Biochemist: The target is a DUF1653 domain-containing protein from a Chlamydiota bacterium, possibly just one domain of it, and the binder is a nanobody.

The target sequence is MEALETDIPIGAIYRHYKGKEYKVLTVGRHSEDLTPYVVYQGLYYCESFGNYPIWVRPLELFLSSVVIDGQEVARFTLTHPPSSANE

The starting nanobody is QVQLVESGGGLAKPGGSLRLSCVATGTFISSFNVGWYRQAPGKDRELVAEIIVKRVENYADSVKGRFTISRDDAKNAVYLQMSDLKSEDTAVYYCNIFRYGVRGYERVVTRYWGQGTRVTVSS

Computed backbone of the complex, before any changes:
């Protein structure tokens, strides 16, 4: 069994391929099927979901690639490692 | 030792159908994402279809609505149902199992590839 992708750096900031930035808050498992999920927070104002909205998705999807113009690129790209204040 | 063996390729006419199969040995696919890629002569290998976290299906635009990926973890197998085949679908098709992760701050991908099965759609 490969270990959980819990090695994702908690507190790091990632940029989604559409441009918005998110902070990784934590990782957990879905209690029924054990799939790892990442909990992450948008670093933006959002009329529909409130400021700095919190999102959840499977960690594998967070780390997955998308195809843009025939090229695979990361869905989220690390832009800032965790700060010491969050460690 | 992980091995992926594809089968089901061959000749088809435009509008026809083929079903590709891929059987893994040396590991269980249940811990992996699965996919099919293809490489046409003179072109780079491109994604055709994939299943991420056992439920999210992604397809290349050129095959959407015509191809369906599926997996059977009990049989350790991945399938690609190809319908309404076109000459542009002519390529070698590769089965792929993979897992995303991180090591330190670096995103990493572990991938295993099959040897490929050739699909030719003659006009």
């Amino acid at each position: 069994m490969e270990a959980l992708e819990t090695d994702i750096p908690i507190g790091a900031i990632y940029r989604h391929y559409k441009g918005k930035e998110y902070k990784v808050l934590t990782v957990g498992r879905h209690s029924e099927d054990l799939t790892p999920y990442v909990v992450y927070q948008g670093l933006y104002y959002c009329e529909s979901f409130g400021n700095y909205p919190i999102w959840v998705r499977p960690l594998e999807l967070f780390l997955s690639s998308v195809v843009i113009d025939g090229q695979e690129v990361a869905r989220f790209t690390l832009t800032h490692p965790p700060s010491s204040a969050n460690e | 030792q992980v091995q992926l063996v594809e089968s089901g390729g061959g000749l088809a006419k435009p509008g026809g159908s083929l079903r590709l199969s891929c059987v893994a040995t040396g590991t269980f696919i249940s811990s992996f994402n699965v996919g099919w890629y293809r490489q046409a002569p003179g072109k780079d290998r491109e994604l055709v279809a994939e299943i991420i976290v056992k439920r999210v299906e992604n397809y290349a635009d050129s095959v959407k609505g015509r191809f369906t990926i599926s997996r059977d973890d009990a049989k350790n197998a991945v399938y690609l149902q190809m319908s309404d085949l076109k000459s542009e679908d002519t390529a070698v098709y590769y089965c792929n199992i993979f897992r995303y992760g991180v090591r330190g701050y670096e995103r990493v991908v572990t991938r295993y590839w099959g040897q490929g099965t050739r699909v030719t759609v003659s006009s």

Where is the site?

Structural biologist: It centres on the target's helical residues E60, L61 and L63, with S65, E72 and L78 on strands and P9 and P81 in loops. Numbering runs sequentially along each chain, without an antibody scheme. Every structure here, and every verdict on binding, is computed rather than measured.

Biochemist: The binder's Y105, in CDR3, lies against target P9, L78, P81 and P82. Tell me whether Y105L affects binding.

Structural biologist: It seems to: predicted binding improves, so this mutant becomes the parent sequence. Leucine keeps target P9, L78 and P81 but gives up P82. A compact aliphatic side chain probably suits this nonpolar patch better than a hydroxyl-bearing ring.

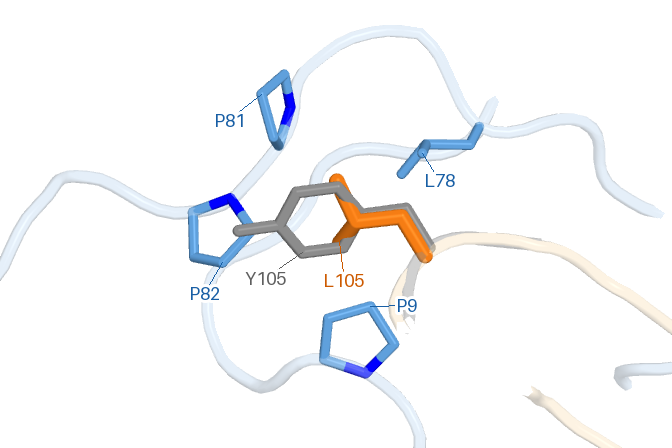
Y105L beside target P9, L78, P81 and P82, with the old side chain gray, the new one orange and target residues blue. Each close-up shows one of several predicted models, with close polar atoms joined by dashes; some don't hold up in repeat predictions, and the text doesn't count them.

Biochemist: V102, in the same loop, now rests on target L63. Is V102I expected to keep, gain or lose binding?

Structural biologist: Likely to keep it, and the parent stays. Isoleucine also reaches target D7 and I8, and binder R107 settles against L63, but the extra contact brings no clear benefit.

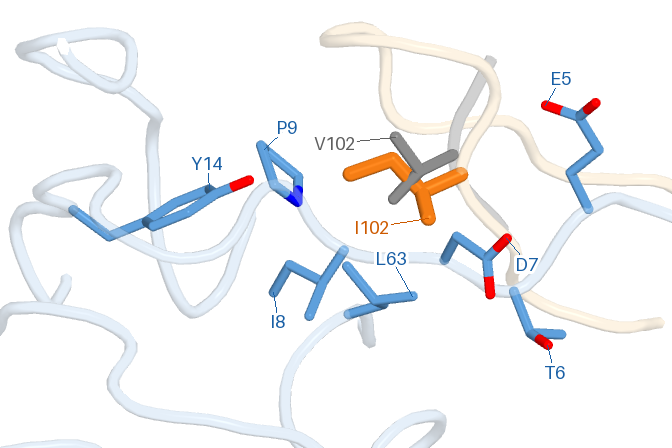
V102I with target D7, I8, L63 and their neighbors.

Biochemist: R111, in CDR3, forms a salt bridge with target E72. Can I order R111N without worrying about losing binding?

Structural biologist: No, binding likely drops. Asparagine makes no lasting contact with the target. It is short and neutral, so the lost charge pair is the probable cause.

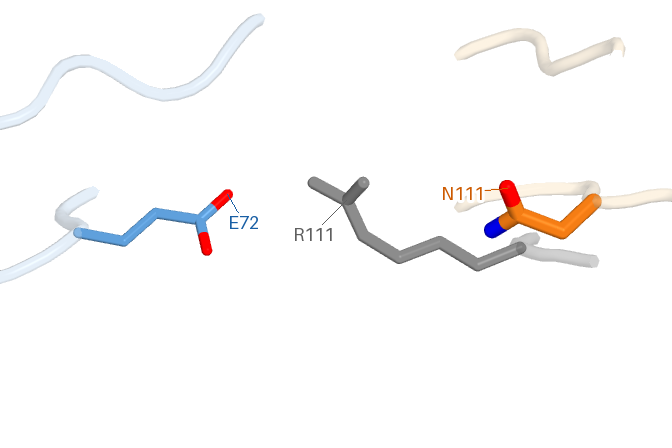
R111N with target E72.

Biochemist: The binder's R103 leans on target A3. Does R103Q affect binding?

Structural biologist: It seems to: predicted binding weakens. Glutamine only grazes target L4. Arginine's length may help, or its charge near the target's acidic N-terminal stretch, though it shows no salt bridge.

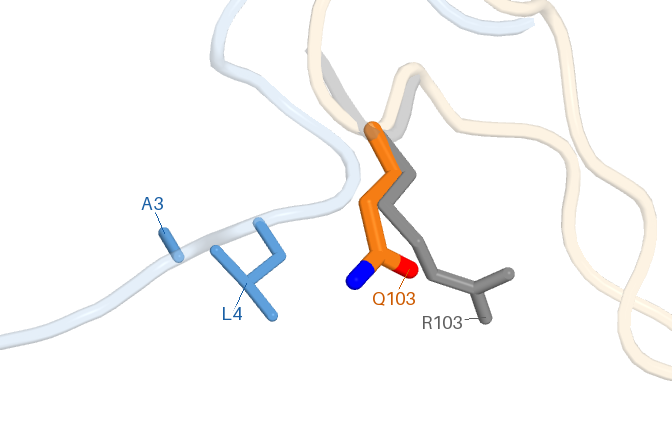
R103Q with target A3 and L4.

Biochemist: Binder S31 in CDR1 has no stable contact, R55 in CDR2 hydrogen-bonds to target Y37, G104 brushes target D7 and P9, and L105 sits on the proline-rich patch. What is expected of S31L/R55D/G104D/L105Y?

Structural biologist: Likely to lose a great deal of binding. No reliable pose emerges, so I cannot describe new contacts. Adding aspartates near an acidic surface may hurt, and the leucine gain is undone, but no one mutation can be blamed.

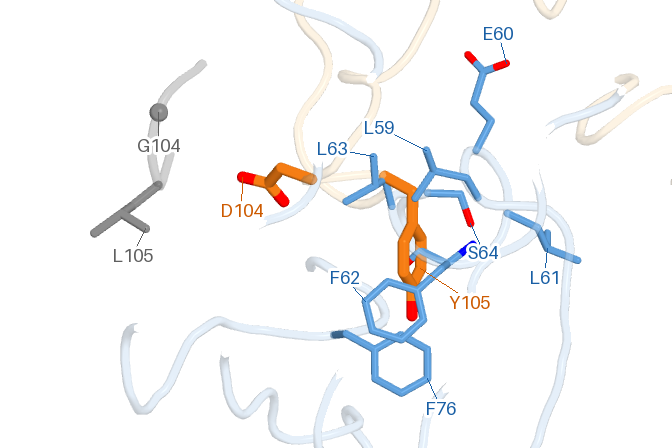
L105Y and G104D laid onto the parent's pose, with target L59 through S64 and F76.

Biochemist: In CDR3, G101 skims target L4, E5 and L63, while V102 touches L63 and R103 touches A3. R107 hydrogen-bonds to target S65 and the L63 backbone, and lies against A74. Can I safely order G101P/V102A/R103T/R107N?

Structural biologist: No, binding likely drops sharply, and the complex cannot be placed with confidence. Proline could distort the loop and the shorter side chains could lose their grip, but these effects cannot be separated.

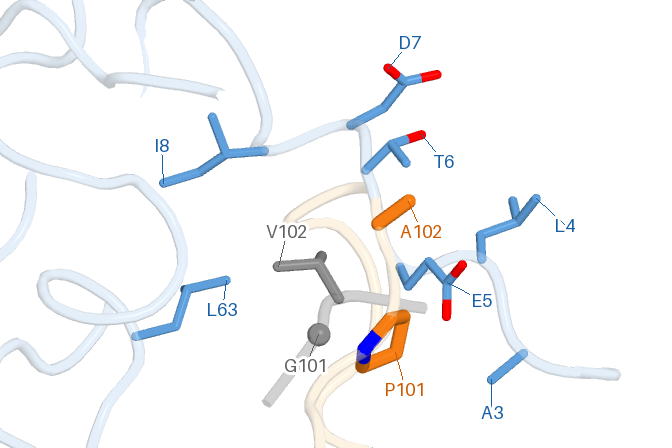
V102A and G101P laid onto the parent's pose, with target A3 through I8 and L63.

Biochemist: Take G101 alone, with its glancing contacts to target L4, E5 and L63. Tell me whether G101T changes binding.

Structural biologist: It seems to: predicted binding improves, and G101T joins Y105L in the parent sequence. Threonine only brushes target L63, so contacts don't explain the gain. Replacing a flexible glycine with a branched residue may steady CDR3.

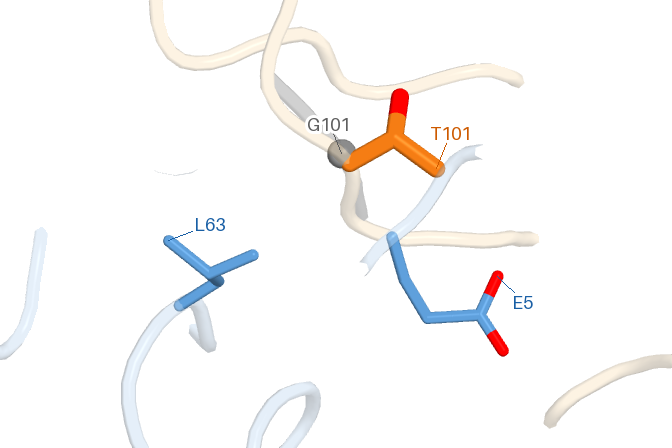
G101T with target E5 and L63.

Biochemist: I52, in CDR2, rests on target L61. Y100, in CDR3, covers target E60, L63, S64 and S65, and makes a backbone hydrogen bond to E60. T101 grazes L63, and L105 has its patch. Would I52L/Y100L/T101S/L105G keep, gain or lose binding?

Structural biologist: Likely to lose it heavily, with no dependable pose. Several CDR3 side chains shrink at once, which plausibly strips away too much packing.

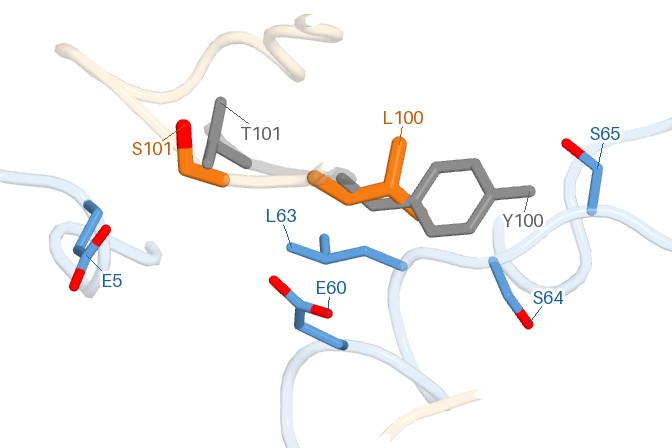
Y100L and T101S with target E5, E60, L63, S64 and S65.

Biochemist: N33, in CDR1, hydrogen-bonds to target E60. Binder I52 and V56 touch target L61, and R99 skims target L4, E5 and E60. Can I order N33I/I52T/V56I/R99L without losing binding?

Structural biologist: No, binding likely falls a long way, and no convincing complex forms. Nonpolar residues replace polar ones beside target E60, while a polar one arrives at L61. That mismatch is a possible cause, but the individual shares are unknown.

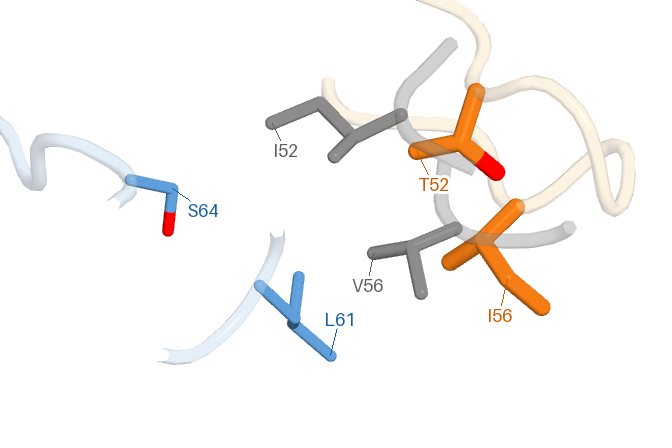
V56I and I52T laid onto the parent's pose, with target L61 and S64.

Biochemist: Back to binder R107, which hydrogen-bonds to target S65 and the L63 backbone and contacts A74. Does R107M affect binding?

Structural biologist: It seems to: predicted binding weakens greatly, and this mutation alone leaves no trustworthy pose. Methionine is long and flexible but cannot donate side-chain hydrogen bonds, which suggests that arginine's charged tip anchors the loop.

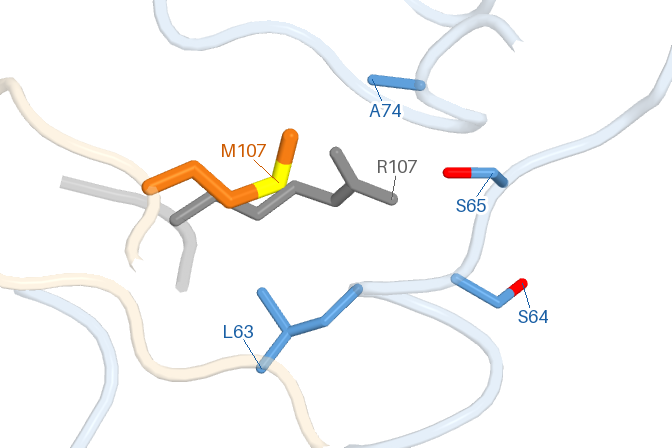
R107M with target L63, S64, S65 and A74.

Biochemist: Binder Y100 spans target E60, L63, S64 and S65. I'd like to know the expectation for Y100H.

Structural biologist: Likely to lose binding. Histidine keeps the backbone bond and adds a hydrogen bond to target E60, but lets go of S65. Binder N33 and V53 gain packing on E60, and K54 bonds to the target's D33 backbone. However, binder Y37 and R111 both lose target E72, and V56 leaves L61. The smaller ring may shift the whole nanobody.

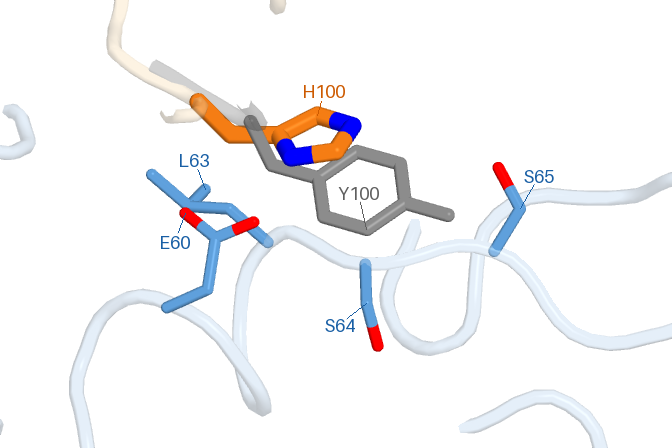
Y100H with target E60, L63, S64 and S65.

Biochemist: Can I order R111Y, at the binder's salt bridge to target E72, without worrying?

Structural biologist: No, binding likely drops steeply. Tyrosine hardly reaches E72. Binder R107 gains contact with target L63, but the framework's Y37 loses its bond to E72 and V56 leaves target L61. As with asparagine, a neutral residue apparently cannot replace the charge.

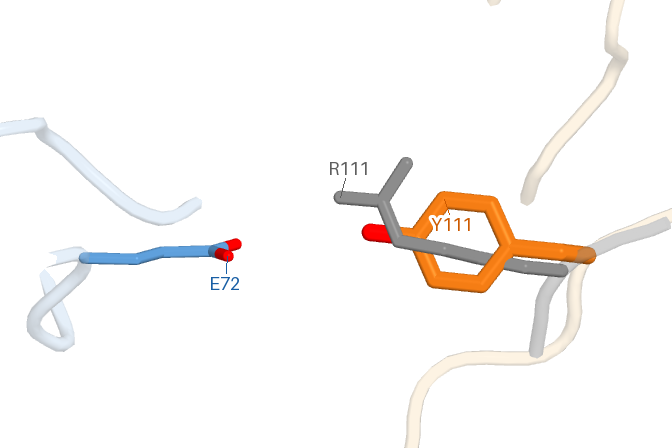
R111Y with target E72.

Biochemist: Tell me whether Y100W, at the binder's ring over target E60 and L63 through S65, affects binding.

Structural biologist: It seems to: predicted binding weakens severely. Tryptophan keeps the same local contacts, and only binder Y37's bond to target E72 disappears, which hardly explains so large a loss. With histidine also worse, tyrosine's particular size and shape seem to matter.

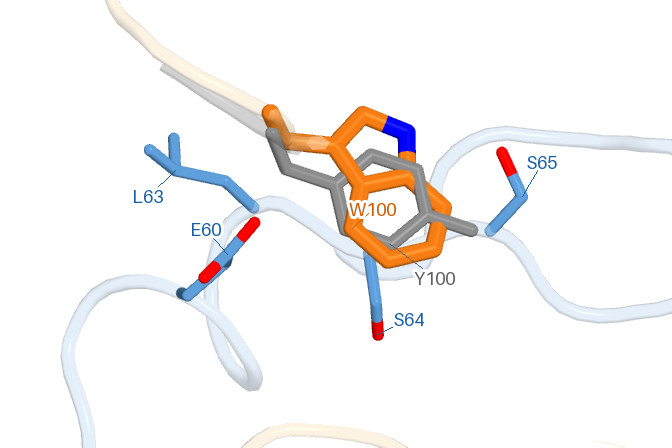
Y100W with target E60, L63, S64 and S65.

Biochemist: Binder L105 nestles against target P9, L78 and P81. Should L105G keep, gain or lose binding?

Structural biologist: Likely to lose it. Glycine merely skims target D7 and P9, and a new backbone hydrogen bond from binder G104 to D7 does not compensate. The patch seems to need filling, and leucine does that better than either glycine or tyrosine.

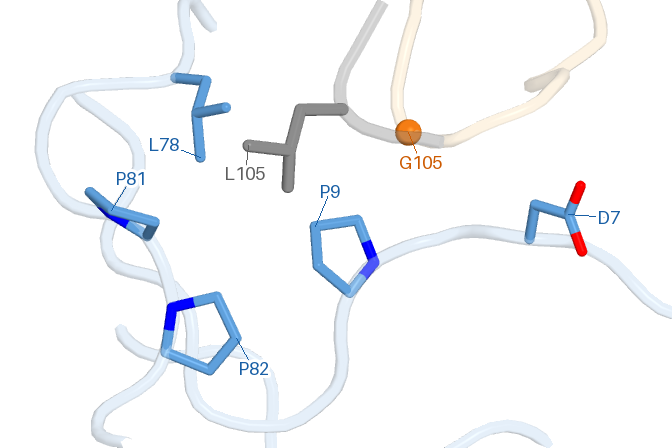
L105G with target D7, P9, L78, P81 and P82.

Biochemist: Binder R55 hydrogen-bonds to the target's Y37. Can I order R55K without losing binding?

Structural biologist: Yes, binding should hold steady, though the parent stays. Lysine has no persistent contact, and binder V56 slips off target L61. Those interactions probably contribute little, at least while the positive charge remains.

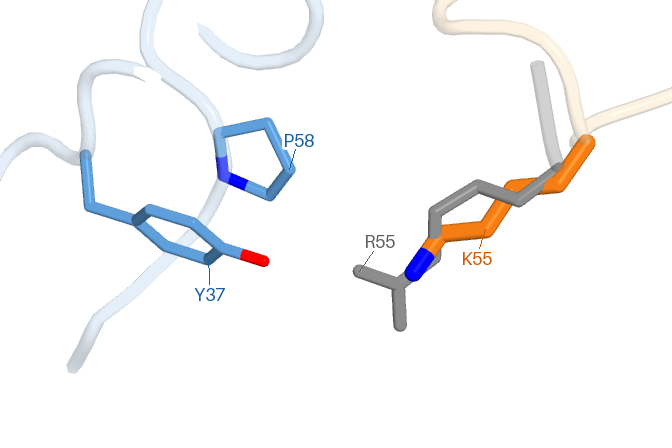
R55K with target Y37 and P58.

Biochemist: F28, S31 and F32 in CDR1 have no stable target contact, and F98 in CDR3 just grazes target E60. Does F28I/S31R/F32Y/F98R affect binding?

Structural biologist: It seems to: predicted binding improves, and all four enter the parent sequence. The CDR1 residues still make no steady contact, and R98 only grazes E60. Binder V53 gains packing on target E60 while V56 loses L61. These contacts explain little. Added positive charge may complement the acidic site, or the loops may sit better, but no single mutation earns the credit.

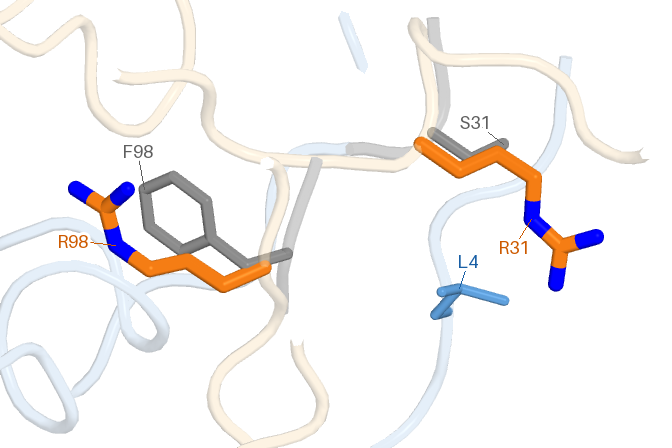
S31R and F98R with target L4.

Biochemist: With binder R98 just brushing target E60, what is expected of R98W?

Structural biologist: Likely to lose binding. Tryptophan finds no steady contact. Binder K54 gains a bond to the target's D33 backbone, but binder Y37 loses target E72 and V53 loses E60. Arginine may help through longer-range attraction, or tryptophan may simply be too bulky.

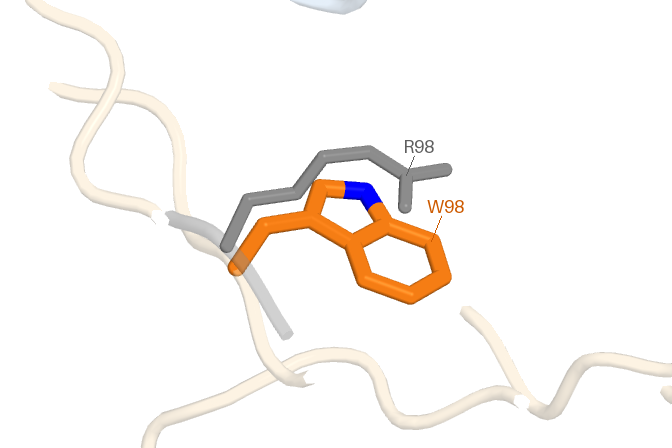
R98W, with no target residue close enough to be drawn.

Biochemist: Binder R55 now pairs with target D33 as well as bonding to target Y37. T101 grazes target L63, L105 covers its patch, and T110 in CDR3 has no stable contact. Can I safely order R55Y/T101G/L105Y/T110D?

Structural biologist: No, binding likely drops sharply. Y55 loses both partners, G101 skims target L4, E5 and L63, Y105 regains target P82, and D110 and binder V108 meet target L4. Meanwhile binder Y37 loses target E72, Y100 loses S65 and V102 loses I8. Undoing two earlier gains and making the binder more negative probably both cost something, in unknown proportions.

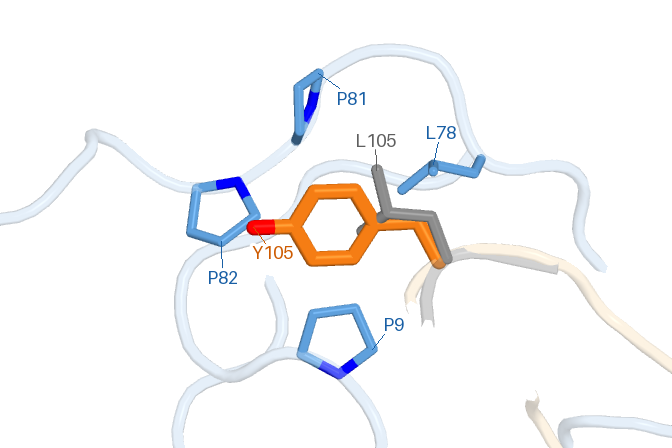
L105Y with target P9, L78, P81 and P82.

Biochemist: In this parent, binder V102 touches target D7, I8 and L63. Tell me whether V102I affects binding here.

Structural biologist: It doesn't appear to in the predictions, so the parent stays. Isoleucine touches the same residues, while binder R55 loses its salt bridge to target D33. The extra methyl again seems tolerated but unrewarded.

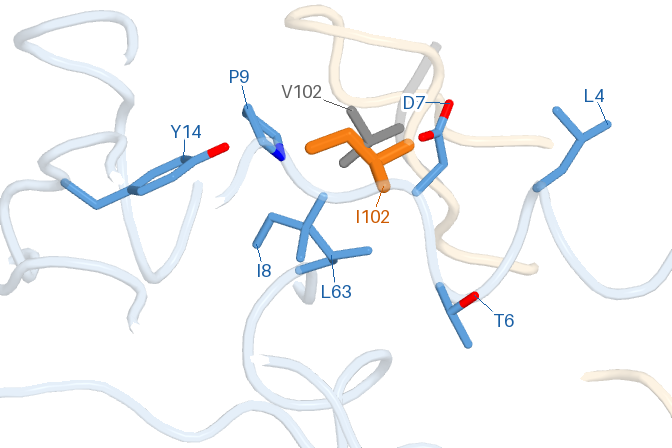
V102I with target D7, I8, L63 and the surrounding residues.

Biochemist: Which design comes out best overall?

Structural biologist: The one carrying F28I/S31R/F32Y/F98R/G101T/Y105L. It is predicted to bind far better than the start, though its modelled interface is only moderately certain.

Its sequence is QVQLVESGGGLAKPGGSLRLSCVATGTIISRYNVGWYRQAPGKDRELVAEIIVKRVENYADSVKGRFTISRDDAKNAVYLQMSDLKSEDTAVYYCNIRRYTVRGLERVVTRYWGQGTRVTVSS

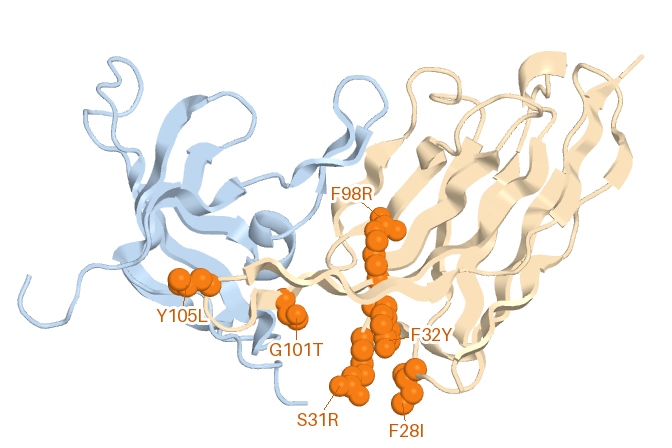
The final complex, with the target pale blue, the binder pale orange and side chains that differ from the start as orange spheres.

Biochemist: What does this target want from a binder?

Structural biologist: The predictions favor an interface carried by CDR3. It needs tyrosine at 100 across target E60 and L63 through S65, arginine at 107 bonding to S65 and the L63 backbone, and arginine at 111 paired with E72. Leucine suits 105, against target P9, L78 and P81. Valine or isoleucine serves at 102, threonine beats glycine at 101, and arginine is preferred to the alternatives tried at 98 and 103.

Around that core, binder N33 bonds to target E60, and the framework's Y37 bonds to target E72, a link missing from several mutants predicted to be weaker. Position 55 accepts arginine or lysine, and the CDR1 mutations are supported only as a group with F98R.

The predictions argue against neutralizing the CDR3 arginines, swapping the ring at 100, or leaving the patch at 105 empty. Added acidic residues also look unpromising, although they appear only alongside other mutations.